# Substitutions in a minibinder against dihydrofolate reductase

The target is dihydrofolate reductase from Bacteroidales incertae sedis.

Target sequence: MKLSIIASLGRNNEIGKENRLLCYLPADLKHFRKITLGHSIIMGRKTFDSLPNGILPDRENIIISRNGSLAIKNARVYTSLDFALSKLMNEEEVFIIGGAQIYQQTLPIVNNLYLTKVYATFPEADVFFPLINYSEWHETEQEKIPANTKNPYPISFTKYERLQ

Starting minibinder: MKKLSPKELLAAAIESLENEEEANFELFENATLEEVMEVANGFAFYVIEDVGVDSEDISPETREVIDFFDDRLAELIRERQ

A model of the two together, with the target as the first chain:
């Protein structure tokens, strides 16, 4: 089983403010769906609560919450990340989609990083992605998207695979 | 005067489409850039994830809402500068 992180980062690893996105980037939302569609996705409770319409369709939604009594229709809820991962060992690829605590816990053990790099700074951000030691990673894919009227920031869709 | 939260604004926009009604853009008259951005992201997410259509298959009513957000965000960004 490959474990992957997917995240969107500003220049200073900004990922959010008060559980909301820092910028309007529909191209990134389409990319997120394209990459994760048909796979299991793992998220913290705060990230799930930030989704506008609940569970993400056509993906197995897995929520990590300390509340052992929590039940969410059409989702799996686990009280620990390690236990959730133990249930997914037979899957081809599983995606970590946030938030910051889950990214922090999983960054040392993931095989792949799917990073959207937003080439802007967001001084208002209060949530950040953990520091990445890029010497441990090999960039295998890159697609640059220039800014336009519908996507106000230049971005790169990048993929990194962990060096062995 | 009752001010709607970003979640309430998003729900209103989605409800108008589900009821095949014109969206009420007056609800956004006093929304900040940050508030409009939050709703616009939620609406784009709804279109991409819940409706599941490509841009060519988007209904005229849905296109009108997308265009409003595109135009309103551009306006608010220019004002911030």
């Amino acid at each position: 089983m490959k474990l992957s992180i997917i995240a969107s980062l500003g220049r200073n690893n900004e990922i959010g403010k008060e559980n909301r996105l820092l910028c309007y980037l529909p191209a990134d939302l389409k990319h997120f769906r394209k990459i994760t569609l048909g796979h299991s996705i793992i998220m913290g409770r705060k990230t799930f609560d930030s989704l506008p319409n609940g569970i993400l369709p056509d993906r197995e939604n897995i929520i990590i919450s300390r509340n052992g009594s929590l039940a969410i229709k059409n989702a799996r809820v686990y009280t620990s990340l390690d236990f959730a991962l133990s249930k997914l060992m037979n899957e081809e690829e599983v995606f970590i989609i946030g938030g910051a605590q889950i990214y922090q816990q999983t960054l040392p053990i993931v095989n792949n990083l799917y990073l959207t790099k937003v080439y802007a700074t967001f001084p208002e951000a209060d949530v950040f992605f953990p520091l990445i030691n890029y010497s441990e990673w090999h960039e295998t894919e890159q697609e640059k998207i220039p800014a336009n009227t519908k996507n106000p920031y230049p971005i790169s869709f990048t993929k990194y695979e962990r060096l062995q | 005067m009752k001010k709607l939260s970003p979640k309430e604004l998003l729900a209103a926009a989605i409800e108008s489409l589900e009821n095949e009604e014109e969206a009420n853009f007056e609800l956004f008259e006093n929304a900040t850039l940050e508030e409009v951005m939050e709703v616009a992201n939620g609406f784009a997410f709804y279109v991409i994830e819940d409706v599941g259509v490509d841009s060519e298959d988007i209904s005229p009513e849905t296109r009108e809402v997308i265009d409003f957000f595109d135009d309103r965000l551009a306006e608010l960004i220019r004002e911030r500068q």

Every structure and binding outcome here comes from computation rather than experiment.

## Step 1: A44S and E49D

With A44S and E49D, the design is predicted to bind more weakly than the start. The binder's Glu49, on helix 3, forms salt bridges with target Arg33 and Arg59 and packs against target Leu56. Asp49 keeps the Arg33 bridge and meets target Pro57 but loses the other two partners, probably because it is shorter. Binder Asp50 also loses its hydrogen bond to target Asn53, while Ser44, like the alanine, only grazes the target.

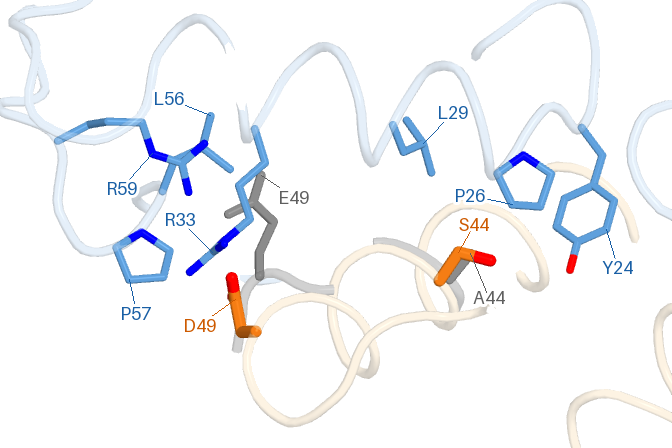
E49D and A44S near target Tyr24, Arg33 and Arg59, with old side chains gray, new ones orange and target residues blue. Throughout, dashed lines are the polar contacts of just the one model drawn; some don't hold up in repeat predictions, and the text doesn't count them.

## Step 2: A40Y and D50N

The pair A40Y and D50N ranks lower than the start. The binder's Ala40 lies against target Tyr24, and its Asp50 hydrogen-bonds to target Asn53. The variant has no reliable pose, so crowding by the large tyrosine at position 40 is only a possibility.

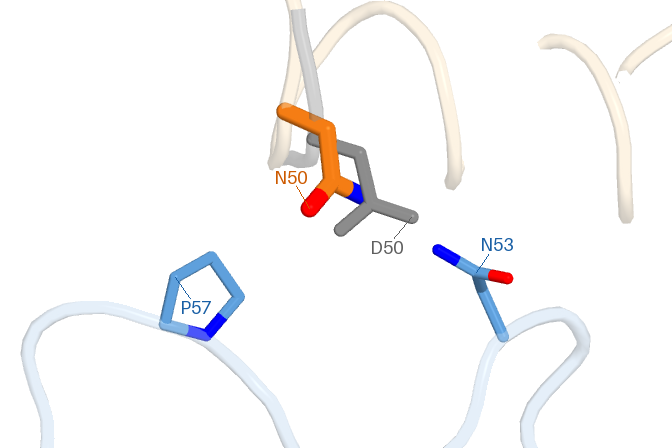
D50N with target Asn53 and Pro57.

## Step 3: A44G and L73D

A44G with L73D comes out far behind in the prediction, and its placement on the target is uncertain. Leu73, on binder helix 4, packs against target Tyr24, so aspartate puts a charge where a nonpolar contact was. Glycine at 44 may also loosen helix 3.

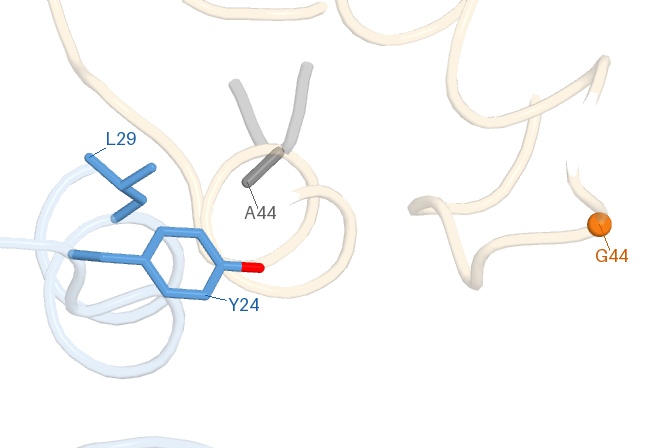
A44G laid onto the earlier design's pose, beside target Tyr24 and Leu29.

## Step 4: M37Q and D70R

The modelled interaction gets much weaker with M37Q and D70R. The binder's Met37 packs on target Cys23 and Tyr24, while its Asp70 hydrogen-bonds to Tyr24 and pairs with target Lys150. No dependable pose emerges, but arginine would plausibly repel that lysine, and glutamine makes a nonpolar contact more polar.

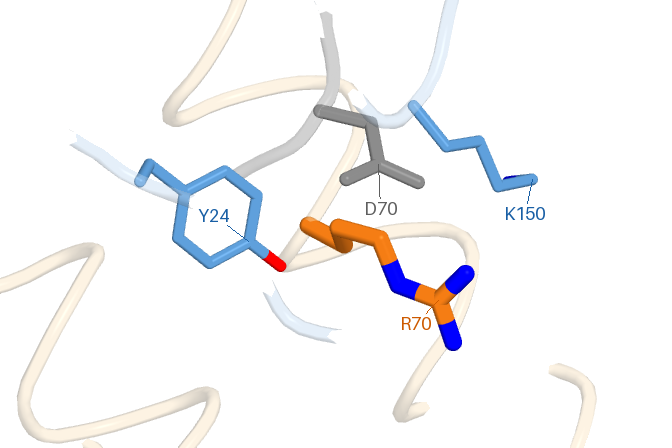
D70R laid onto the earlier design's pose, near target Tyr24 and Lys150.

## Step 5: E34N and I48M

The variant with E34N and I48M is expected to be a weaker binder. Locally, little changes: binder position 34 still brushes target Arg20, and Met48 meets target Leu29, Lys30 and Arg33 as isoleucine does. The cost may lie elsewhere, since binder Glu38, Glu49 and Asp50 lose contacts with target Arg20, Leu56 and Asn53, respectively.

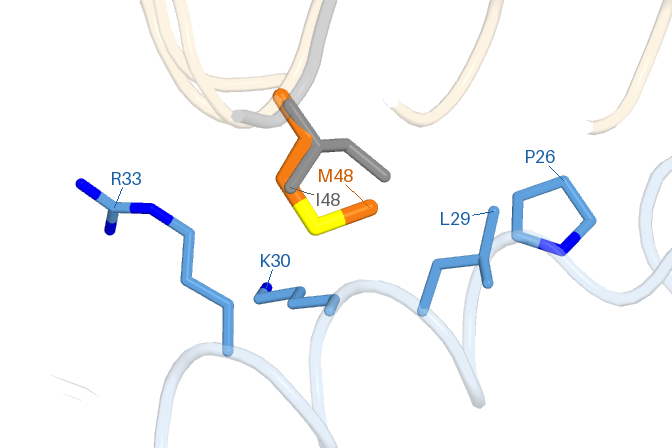
I48M with target Pro26, Leu29, Lys30 and Arg33.

## Step 6: N41A and E49R

N41A and E49R together rank far lower, with no trustworthy pose. The binder's Asn41 packs on target Leu21 and Tyr24 and hydrogen-bonds to the backbone of target Cys23, a bond that alanine's side chain cannot make. Arginine at 49 would bring positive charge toward target Arg33 and Arg59. Either could account for the drop.

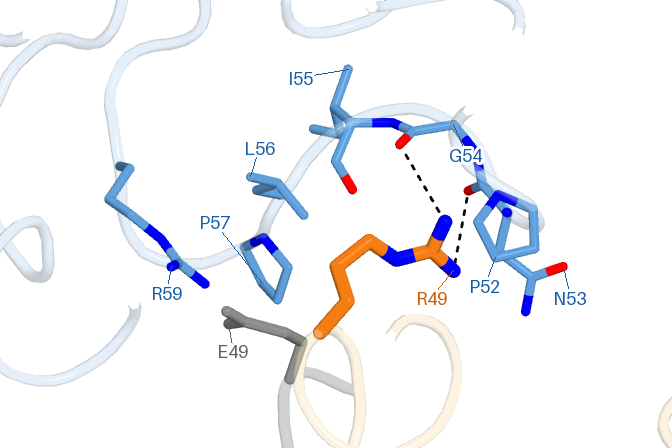
E49R with target Leu56, Pro57 and Arg59.

## Step 7: M37Y and E49M

M37Y with E49M comes out about level in the prediction, so the start remains the best design so far. The pose shifts, binder Tyr37 finds no stable contact, and binder Asn41 loses its hydrogen bond. Met49 gives up the salt bridges but packs on target Leu29, Phe32, Arg33, Leu56 and Arg59, and its backbone hydrogen-bonds to both arginines. Nonpolar packing may therefore partly replace charge pairing here.

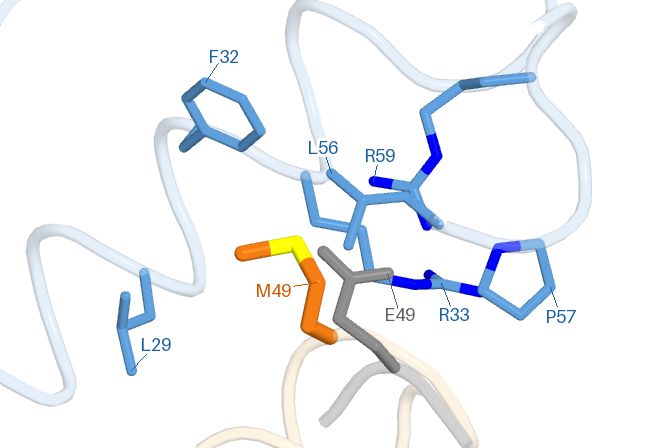
E49M with target Leu29, Phe32, Arg33, Leu56 and Arg59.

## Step 8: A40M and F45K

The design carrying A40M and F45K is predicted to bind much more weakly. The binder's Phe45 sits among target Leu29, Pro52 and Leu56, a nonpolar patch that probably suits a charged lysine poorly. Methionine also adds bulk beside target Tyr24. The new pose is too uncertain to interpret.

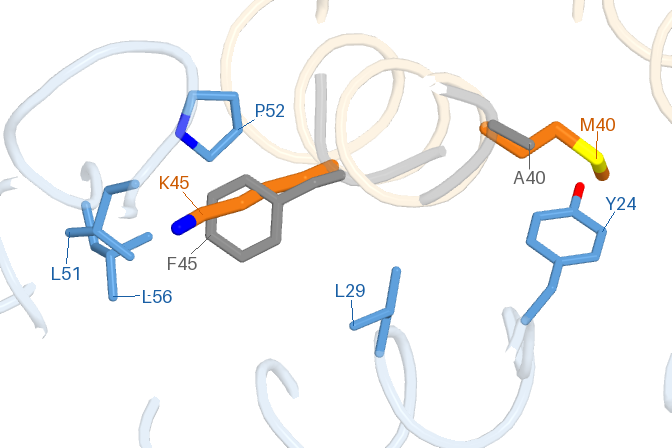
F45K and A40M laid onto the earlier design's pose, near target Tyr24, Leu29, Pro52 and Leu56.

## Step 9: D50H and I77R

D50H with I77R ranks far higher and becomes the best design so far. The binder's His50 loses aspartate's hydrogen bond to target Asn53 but packs against both Asn53 and target Pro57. On helix 4, Arg77 just reaches target Pro152, where isoleucine has no lasting contact. Binder Asn41 moves its hydrogen bond to the backbone of target Leu25, and binder Phe45 gains target Leu51. Broader packing may explain the gain, though neither substitution is tested alone.

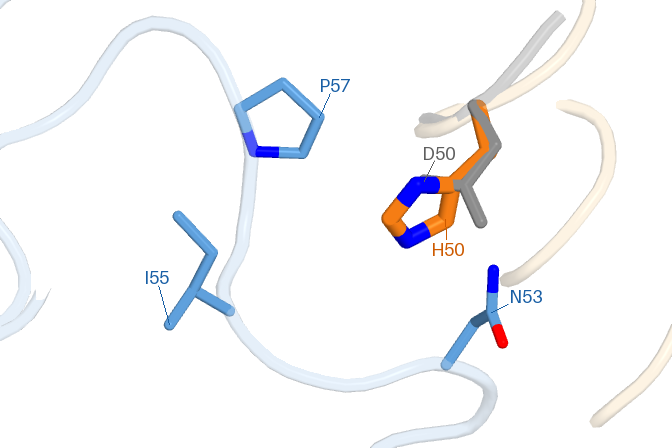
D50H with target Asn53, Ile55 and Pro57.

## Step 10: A40K and A44T

Adding A40K and A44T makes the modelled interaction weaker. The binder's Thr44 now packs on target Pro26, but Lys40 loses alanine's contact with target Tyr24. Binder Asn41 also loses its bond to target Leu25, and binder Phe45 leaves target Phe32. Despite new contacts with target Asn53, the larger side chains seem to disturb the seating of helix 3.

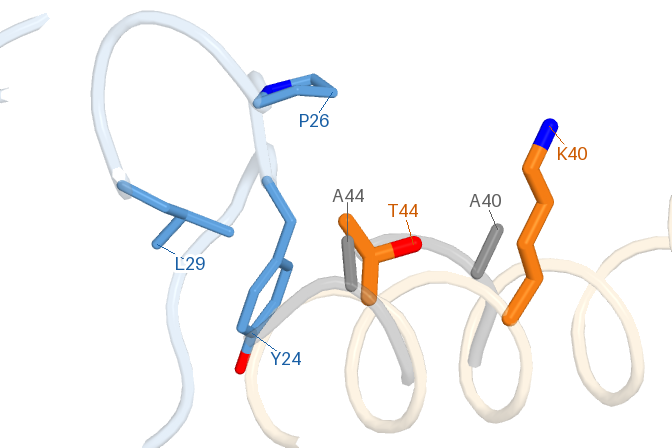
A44T and A40K with target Tyr24, Pro26 and Leu29.

## Step 11: E18Q and N41F

E18Q with N41F is expected to be a much weaker binder. On binder helix 1, Gln18 loses only a faint contact with target Asn53. Phe41 packs on target Leu21, Leu29 and Pro52, but gives up asparagine's contacts with target Cys23 and Tyr24 and its hydrogen bond to the Leu25 backbone. Together with step 6, this suggests that position 41 needs a polar side chain.

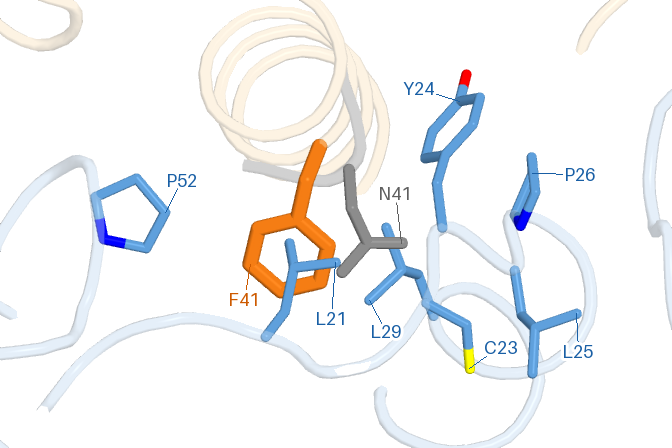
N41F with target Leu21, Cys23, Tyr24, Leu25 and Pro52.

## Step 12: E34Y and F45Y

E34Y and F45Y put the design far behind in the prediction. The binder's Tyr34 only skims target Leu22 and Glu124. Tyr45 keeps target Leu29, Pro52 and Leu56 but loses Phe32 and Leu51, and binder Asn41 again loses its hydrogen bond. The added hydroxyl may fit this nonpolar patch poorly.

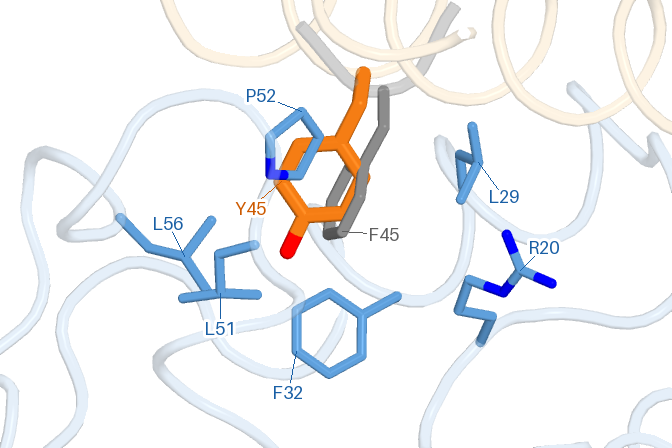
F45Y with target Leu29, Phe32, Leu51, Pro52 and Leu56.

## Step 13: M37I and D70E

With M37I and D70E, the design is predicted to bind more tightly, and both are carried forward. The binder's Ile37 adds target Leu22 to methionine's contact with Cys23. Glu70 keeps the salt bridge with target Lys150, hydrogen-bonds to target Tyr24 and packs on both, plausibly thanks to its longer reach. Binder Glu18 also gains a hydrogen bond to target Asn53.

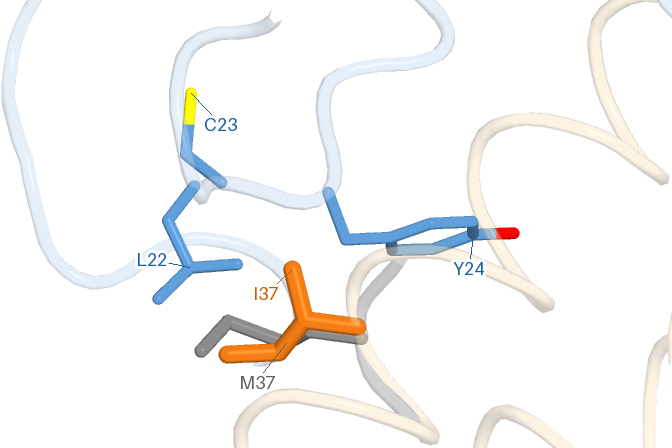
M37I with target Leu22, Cys23 and Tyr24.

## Step 14: L17V and V53P

The modelled interaction gets stronger with L17V and V53P, making this the best design so far. In the binder loop after helix 3, Pro53 packs against target Arg33, which valine only grazes. Proline may also stiffen the loop. Binder position 17 has no persistent target contact before or after, so the contacts leave its role unexplained.

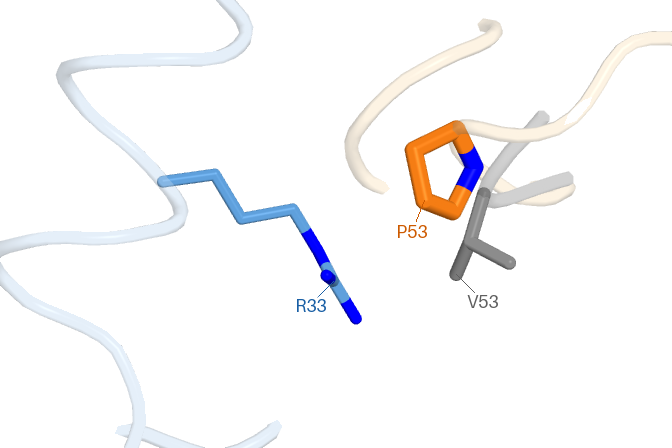
V53P with target Arg33.

## Step 15: E38Q and F45L

E38Q with F45L ranks lower. The binder's Gln38 packs on target Arg20, whereas glutamate only brushes target Leu22. The smaller Leu45 keeps target Leu29 and Pro52 but loses Phe32, Leu51 and Leu56, suggesting that it underfills the patch. Binder Glu34 and Ile37 also lose contact with target Leu22.

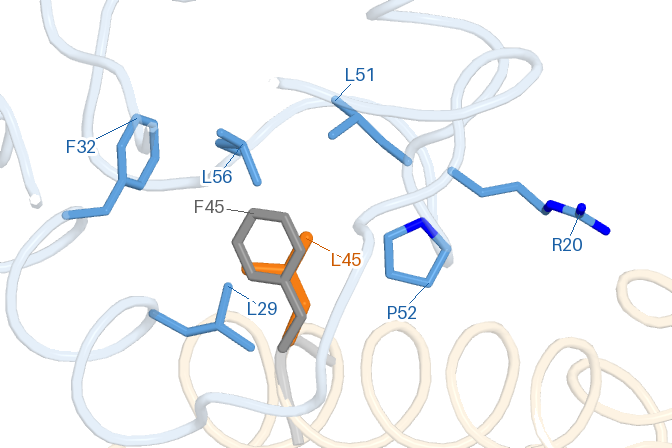
F45L with target Leu29, Phe32, Leu51, Pro52 and Leu56.

## The final design

The best design overall comes from step 14 and carries L17V, M37I, D50H, V53P, D70E and I77R. It is predicted to bind far more tightly than the start, with a confidently modelled interface.

Final sequence: MKKLSPKELLAAAIESVENEEEANFELFENATLEEVIEVANGFAFYVIEHVGPDSEDISPETREVIDFFEDRLAELRRERQ

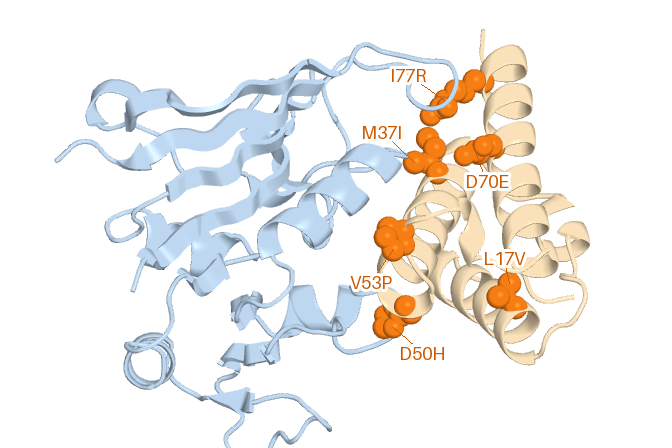
The final complex, with the target pale blue, the binder pale orange and side chains that differ from the start as orange spheres.

## What this target wants

Because substitutions come in pairs, preferences at single positions are inferences. The predictions favor an interface carried by binder helix 3, with Phe45 filling the nonpolar patch of target Leu29, Phe32, Leu51, Pro52 and Leu56, and Asn41 hydrogen-bonding to the target backbone. Around them, they favor alanine at 40 and 44, isoleucine at 37 and 48, and a long side chain at 49, either glutamate facing the target's arginines or possibly methionine.

At the edges, the favored design packs binder His50 against target Asn53 and Pro57, and binder Pro53 against target Arg33. On helix 4, Glu70 pairs with target Lys150, Leu73 covers target Tyr24, and Arg77 hydrogen-bonds to the Lys150 backbone.

The predictions argue against positive charge at binder positions 49 and 70, aspartate at 49 or 73, bulky side chains at 40, and replacing Asn41 or Phe45.